# A minibinder against a Clostridium EVE domain protein

We began with a helical minibinder of 87 residues, whose position on its target, an EVE domain-containing protein from Clostridium, could not be predicted with confidence.

Starting binder: MREEDLRFLERVLRRIPEEQFRYLRMLWAQPSNDEGYREFVEDLARAAGIDPRSREFRRLYEALFRLADNIFDEDDLAEVRRRALRR

Target: MIDENLSCKEIRIFAMSKDEPRFENKTYSYIQREFFLKDLVNEKGKFLYYRNGMNISGDTLVLFKFDRQIIASAIVKKSEKELEVKHGVEHKGALYIDISTIEVFKPISISKLLKEIPNLRYSTRVTNIPIENLDIIIQLINKNIDNKNY

Here is the predicted structure of the unmutated complex.
């Protein structure tokens, strides 16, 4: 459950591609269990990105999108450029996640997110969710954490 | 107008080998509203053989800019290419 008193500077959507070798042919539930709750924790929250780390310099609530659905969230403390090759793919840096804040939940479709947040513009270029929507986002995530009978 | 941009993008995407396109599709999934966007367009142009100093590059940059505000996530970009390859 995300604390309703969570403090962060920004809310961002980070897109994860089905074409990444680490996610290829994986279901969202496998990624939640094996990547977010296991591999990412073992890597101490270091999440490699290919090109754009969203220039995060302070606590940001990141909603991780996979296959048009938000499947996880976490507080990202910063992003830093660093060249790393993994699984034959060059990564330009990493997001540094506070692993204690990782949440996985029943997926929230992008269409539902847009319905719950009027006037939100979503595109690959515009991934910021206005911070005034933080309470709505927390409530939506917590509702989908509690929905265990899906 | 938007149709003209879409047809131009289709022509560019058709020029990109399949393996390079899969890689670029991964990059398109990343946020790209600043320096990352420019880097992506440069990568796309390079894969299509477009000189980044050319008028064609400027057209690509602007066309993607106008199209991205509506529906361009990674699945939409793939659909644009699939349409281009069927022709």
């Amino acid at each position: 459950m995300i604390d309703e008193n969570l403090s962060c500077k920004e809310i961002r959507i980070f897109a994860m591609s089905k074409d990444e070798p680490r996610f290829e042919n994986k279901t969202y539930s496998y990624i939640q269990r094996e990547f977010f709750l296991k591999d990412l924790v073992n890597e101490k929250g270091k999440f490699l990105y290919y090109r754009n780390g969203m220039n995060i310099s302070g606590d940001t609530l990141v909603l991780f999108k996979f296959d048009r659905q938000i499947i996880a969230s976490a507080i990202v403390k910063k992003s830093e450029k660093e060249l790393e090759v993994k699984h034959g793919v060059e990564h330009k840096g990493a997001l540094y996640i506070d692993i204690s804040t990782i949440e996985v939940f029943k997926p929230i479709s992008i269409s539902k997110l847009l319905k719950e947040i009027p006037n939100l513009r979503y595109s690959t270029r515009v991934t910021n969710i206005p911070i005034e929507n933080l309470d709505i986002i927390i409530q939506l995530i917590n509702k989908n954490i509690d929905n265990k009978n899906y | 107008m938007r149709e003209e941009d879409l047809r131009f993008l289709e022509r560019v995407l058709r020029r990109i080998p399949e393996e390079q396109f899969r890689y670029l599709r991964m990059l398109w999934a990343q946020p790209s509203n600043d320096e990352g966007y420019r880097e992506f367009v440069e990568d796309l142009a390079r894969a299509a053989g477009i000189d980044p100093r050319s008028r064609e590059f400027r057209r690509l940059y602007e066309a993607l800019f106008r199209l991205a505000d509506n529906i361009f996530d990674e699945d939409d970009l793939a659909e644009v290419r699939r349409r281009a390859l069927r022709r």

Every structure here was computed, and every effect rests on a model's assessment of the interface rather than on measurement. Each candidate carried binder mutations made on the parent, the best design up to that point.

## Candidate 1

Arg25→Glu reversed a charge in helix 2, where the original contacts were uncertain. Compared with the parent, it produced looser predicted binding. The variant had no reliable placement either, so contacts could not explain why.

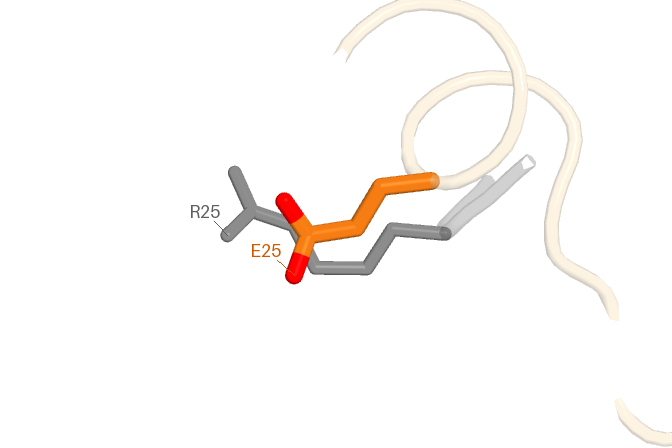
Arg25→Glu, with the old binder laid onto the new pose, the old side chain gray and the new orange; target residues, blue in close-ups, are too distant to be drawn. Dashes in these pictures mark polar contacts in a single prediction; some don't hold up in repeat predictions, and the text doesn't count them.

## Candidate 2

Met26→His/Trp28→Ala/Asp75→Tyr altered helix 2, the following loop and helix 5, all without known partners. We'd expect this variant to bind more weakly than the parent. Its position remained unresolved, though losing hydrophobic surface may have mattered.

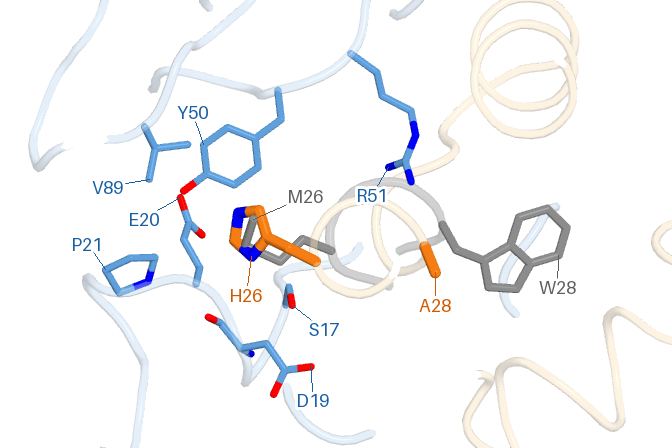
Met26→His/Trp28→Ala, with target residues including Asp19, Tyr50 and Arg51.

## Candidate 3

Trp28→Lys/Gln30→Met/Phe65→Tyr changed that same loop and helix 4, again without established contacts. These mutations seemed to leave modelled affinity lower. No dependable structure emerged to suggest a cause, and the starting design remained the parent.

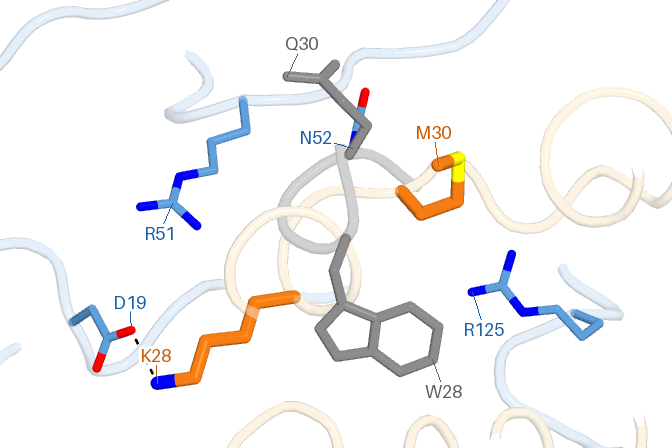
Trp28→Lys/Gln30→Met, with the old binder laid onto the new pose, beside target Asp19, Arg51, Asn52 and Arg125.

## Candidate 4

Asn33→Asp/Phe65→Glu/Glu74→Asp added acids to the loop and helix 4 and shortened one in helix 5. The old residues' partners were unknown. Predicted binding surpassed the parent's, and this candidate took its place.

Now the binder had a defined position. Its Glu65 formed a salt bridge with target Arg125, while Asp33 brushed target Asn52 and Gly53. Asp74 paired with target Lys65 and hydrogen-bonded to Ser17, despite the target's acidic Asp19 nearby. Charge complementarity probably helped, though no single mutation could be credited.

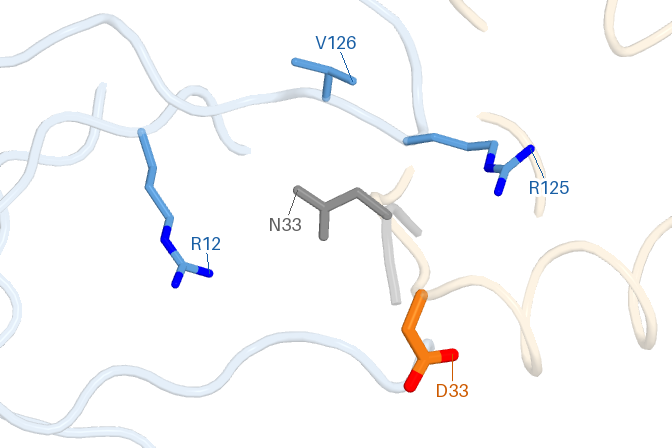
Asn33→Asp, with target Arg12, Arg125 and Val126.

## Candidate 5

Phe40→Asp replaced a helix 3 ring that only grazed target Arg51. The mutation produced tighter computed binding than the parent's and was carried forward.

Asp40 made a salt bridge with that arginine, suggesting that a carboxylate suited it better than a loosely placed ring. Contacts also moved elsewhere: binder Pro31 gained a backbone hydrogen bond to target Gly53, while binder Ser32 lost one to target Thr124.

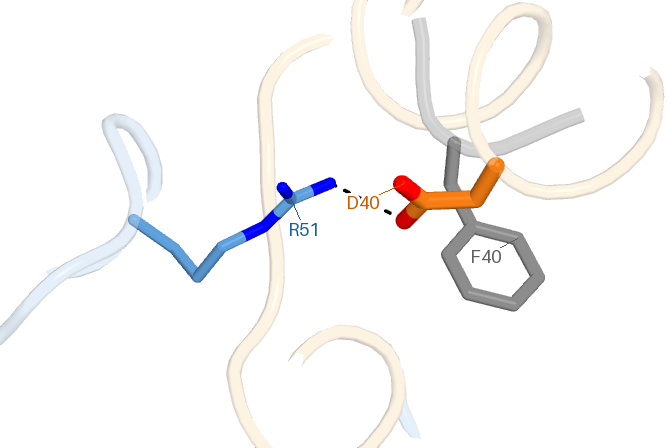
Phe40→Asp, with target Arg51.

## Candidate 6

Next came Ser32→Val/Phe72→Leu/Asp75→Asn. In the binder's loops, Ser32 had skimmed target Arg51, Asn52 and Gly53, and Phe72 had shared a backbone hydrogen bond with target Tyr122. Asp75 had engaged target Lys65 and Arg68.

We'd expect binding far weaker than the parent's. The model could no longer place the binder reliably, perhaps partly because asparagine cannot keep a salt bridge to lysine.

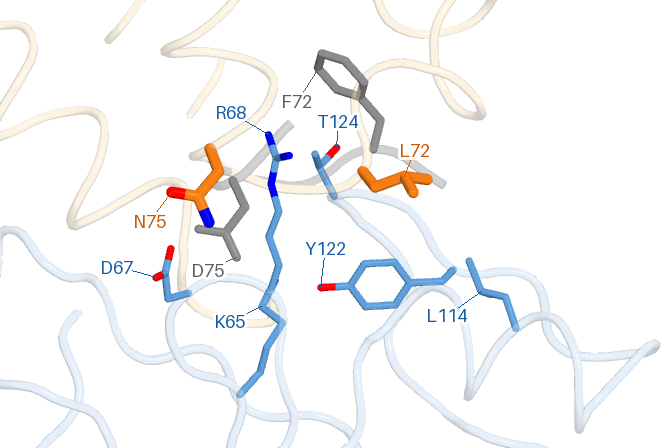
Phe72→Leu/Asp75→Asn, with target residues including Lys65, Arg68 and Tyr122.

## Candidate 7

Arg22→Phe/Met26→Lys/Gln30→Tyr changed two helix 2 residues resting against target Asp19, with Met26 also reaching target Glu20, Tyr50 and Val89. In the loop, Gln30 had hydrogen-bonded to the target backbone at Tyr50 and Arg51.

Predicted affinity appeared much lower, and the binding arrangement became uncertain. The added rings may have fitted poorly where flexible polar chains had been.

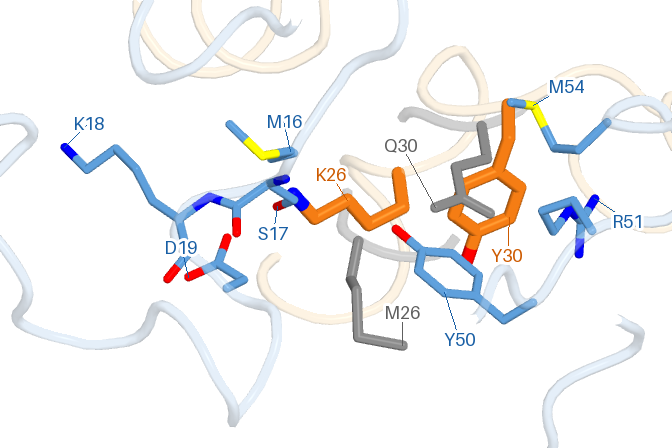
Met26→Lys/Gln30→Tyr, laid onto the parent's pose, with target residues including Asp19, Tyr50 and Arg51.

## Candidate 8

Trp28→Ala, now alone, removed a loop ring that lay against target Thr124. Modelled binding trailed the parent's.

Alanine scarcely reached the threonine, and binder Pro31 lost its contacts with target Gly53 and Met54. The ring probably helped seat the loop, and a new salt bridge from binder Asp69 to target Arg121 apparently could not compensate.

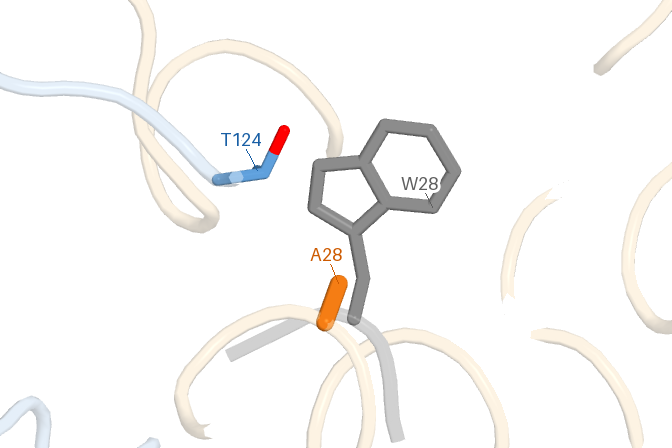
Trp28→Ala, with target Thr124.

## Candidate 9

Trp28→Phe/Ile71→Gly/Asp74→Glu changed that tryptophan again, along with a loop isoleucine nestled against target Leu114 and Tyr122 and the acid paired with target Lys65. Together they produced looser predicted binding than the parent's.

All three replacements made only glancing contacts with the target, and Glu74 lacked the salt bridge despite keeping the charge. Lost packing and altered reach may both have contributed.

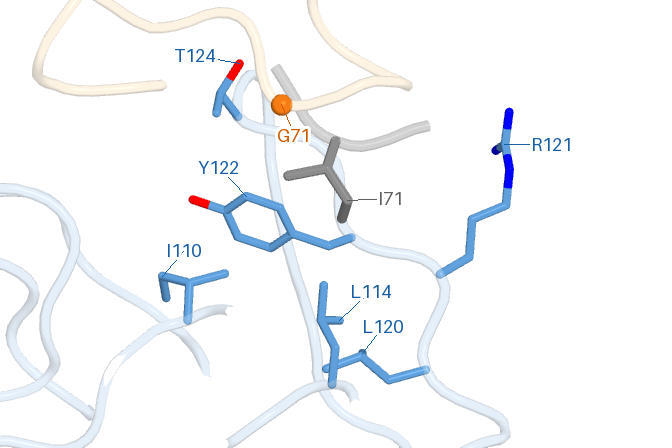
Ile71→Gly, with target residues including Leu114, Tyr122 and Thr124.

## Candidate 10

Ala29→Ile/Phe72→Gln/Asp76→Phe replaced a loop alanine that hardly met the target, the backbone partner of target Tyr122, and a helix 5 acid paired with target Arg68. We'd expect this variant to bind much more weakly than the parent.

The binder shifted. Its Ile29 pressed against target Ala15 and Ser17, and Gln72 against target Tyr122, but Phe76 found no lasting partner and helix 2 lost contacts. The missing salt bridge or crowding at position 29 could have been responsible.

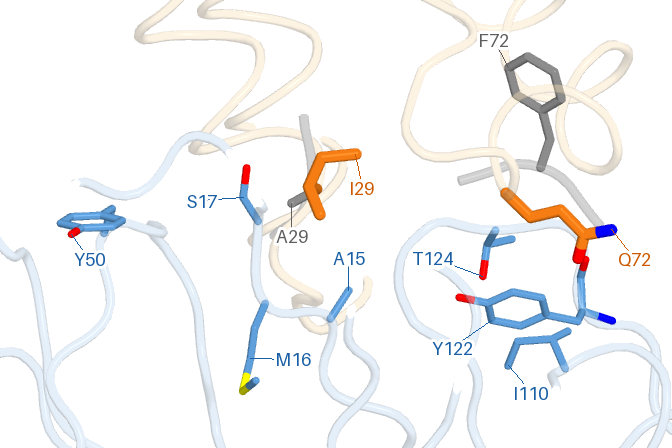
Ala29→Ile/Phe72→Gln, with target residues including Ala15, Ser17 and Tyr122.

## Candidate 11

Then came Met26→Arg/Leu27→Ile/Phe72→Met. In helix 2, Met26 had lain across target Asp19, Glu20, Tyr50 and Val89, and Leu27 against target Arg51. Phe72 had held target Tyr122 through its backbone. The mutations seemed to leave computed affinity higher, and this became the parent.

In a shifted pose, Arg26 kept much of that packing while adding a salt bridge to target Asp19. Ile27 touched both target Tyr50 and Arg51, and Met72 settled against target Arg68, Ile110 and Tyr122. Binder Tyr23 also gained hydrogen bonds. Better charge pairing and packing plausibly shared the credit.

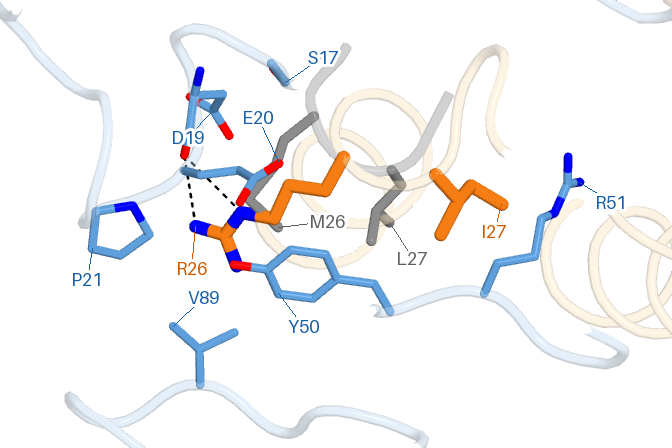
Met26→Arg/Leu27→Ile, with target residues including Asp19, Glu20, Tyr50 and Arg51.

## Candidate 12

Ile27→Leu restored leucine where isoleucine had rested on target Tyr50 and Arg51. Predicted binding fell far behind the parent's, with no trustworthy placement.

Earlier parents had accommodated leucine, so isoleucine's branching close to the backbone may have mattered specifically alongside binder Arg26 and Met72. The contacts did not explain so large a drop.

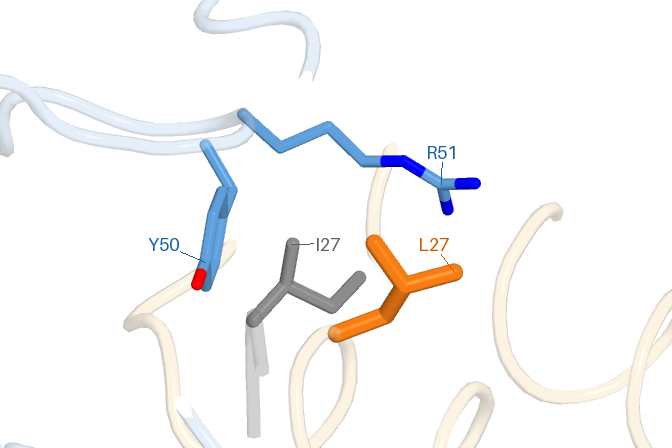
Ile27→Leu, with target Tyr50 and Arg51.

## Candidate 13

Arg22→Glu/Tyr23→Arg/Tyr37→Phe spanned helices 2 and 3. Arg22 had touched target Asp19, Tyr23 had hydrogen-bonded to target Lys92 and the Tyr50 backbone, and Tyr37 had leaned on target Arg125.

The combination produced far looser modelled binding than the parent's, and no clear arrangement. Repulsion was a plausible cause, since binder Glu22 would face an aspartate and Arg23 a lysine.

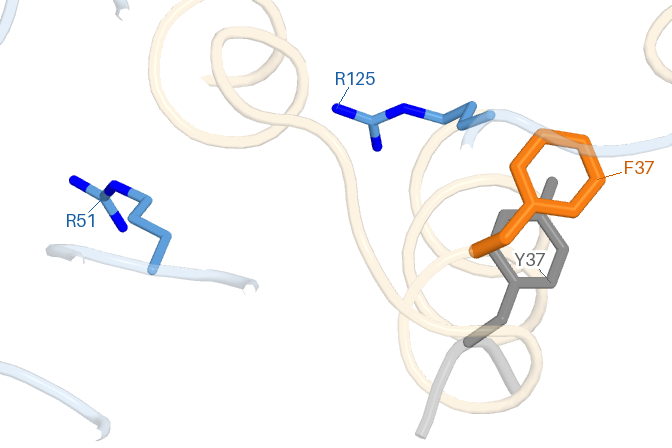
Tyr37→Phe, with target Arg51 and Arg125.

## Candidate 14

Ala29→Gln/Glu39→His/Asp43→Leu enlarged the loop residue against target Thr124 and removed two helix 3 acids. Glu39 had contacted target Asn52, which Asp43 only brushed.

We'd expect binding well below the parent's. With the binder's position now uncertain, loop crowding and lost negative charge remained only possible explanations.

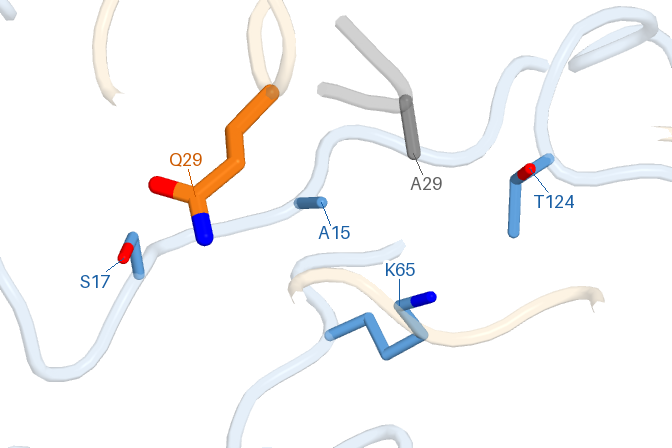
Ala29→Gln, laid onto the parent's pose, with target Ala15, Ser17, Lys65 and Thr124.

## Candidate 15

Ser32→Ile/Asp73→Gln/Asp76→Glu changed a loop serine hydrogen-bonded to target Asn52 and Asn55, plus two acids paired with target Arg68. This appeared to leave predicted affinity sharply lower.

No convincing complex emerged. Isoleucine lacks serine's hydroxyl, and neutralizing one acid while lengthening the other may have disrupted the hold on the arginine.

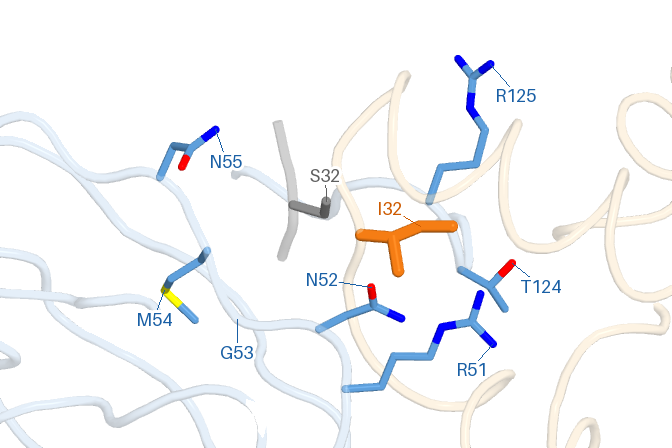
Ser32→Ile, with target residues including Arg51, Asn52 and Asn55.

## Candidate 16

In Gln30→Asp/Pro31→Tyr/Asp73→Tyr, all three sites lay in loops. Gln30 had rested on target Phe14 and Arg51, and Pro31 among target Arg12, Phe14, Met54, Ile56 and Thr127. Asp73 had paired with target Arg68.

Computed binding trailed the parent's by a wide margin, and the placement became unreliable. Tyrosine may have been too large for proline's niche, although the other mutations could also have contributed.

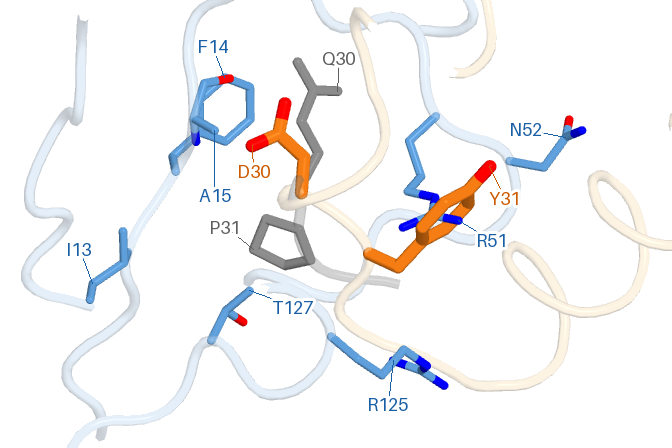
Gln30→Asp/Pro31→Tyr, laid onto the parent's pose, with target residues including Phe14, Arg51 and Thr127.

## What the predictions favor

Candidate 11 ranked best overall, with a confidently modelled interface and predicted binding far stronger than the start's. It carried Met26→Arg/Leu27→Ile/Asn33→Asp/Phe40→Asp/Phe65→Glu/Phe72→Met/Glu74→Asp.

Its sequence: MREEDLRFLERVLRRIPEEQFRYLRRIWAQPSDDEGYREDVEDLARAAGIDPRSREFRRLYEALERLADNIMDDDDLAEVRRRALRR

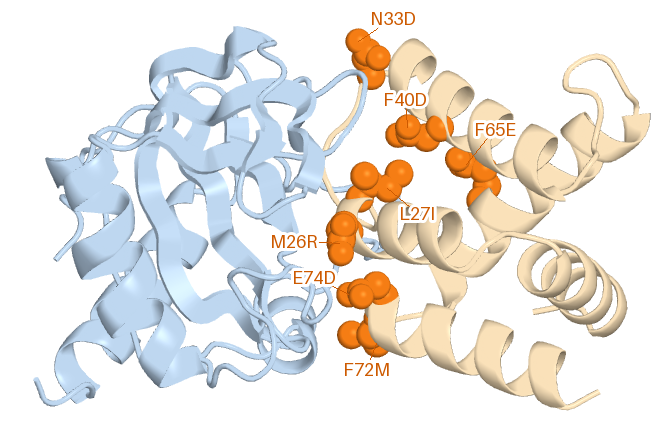
The whole final complex, with the target pale blue, the binder pale orange and side chains that differ from the start as orange spheres.

The predictions favored acids facing the target's basic residues: binder Asp40 at Arg51, Asp34 and Glu65 at Arg125, Asp69 at Arg121, Asp73 and Asp76 at Arg68, and Asp75 at Lys18. Around the target's acidic Asp19 the preference reversed, with binder arginines at 22, 25 and 26.

They also favored closely fitted binder side chains: branched Ile27, bulky Trp28, compact Ala29, Pro31 and Ser32, and flexible, hydrophobic Met72, with hydrogen bonds from Tyr23 and Gln30. Of these preferences, single mutations supported those at 25, 27, 28 and 40, while the rest were inferred from contacts and grouped changes.

On this evidence, a binder should avoid crowding the loop at 29 to 32, stripping bulk from 28 or 71, or removing the acids at 73 to 76. Even a swap as modest as isoleucine to leucine deserves caution beside the target's Tyr50 and Arg51.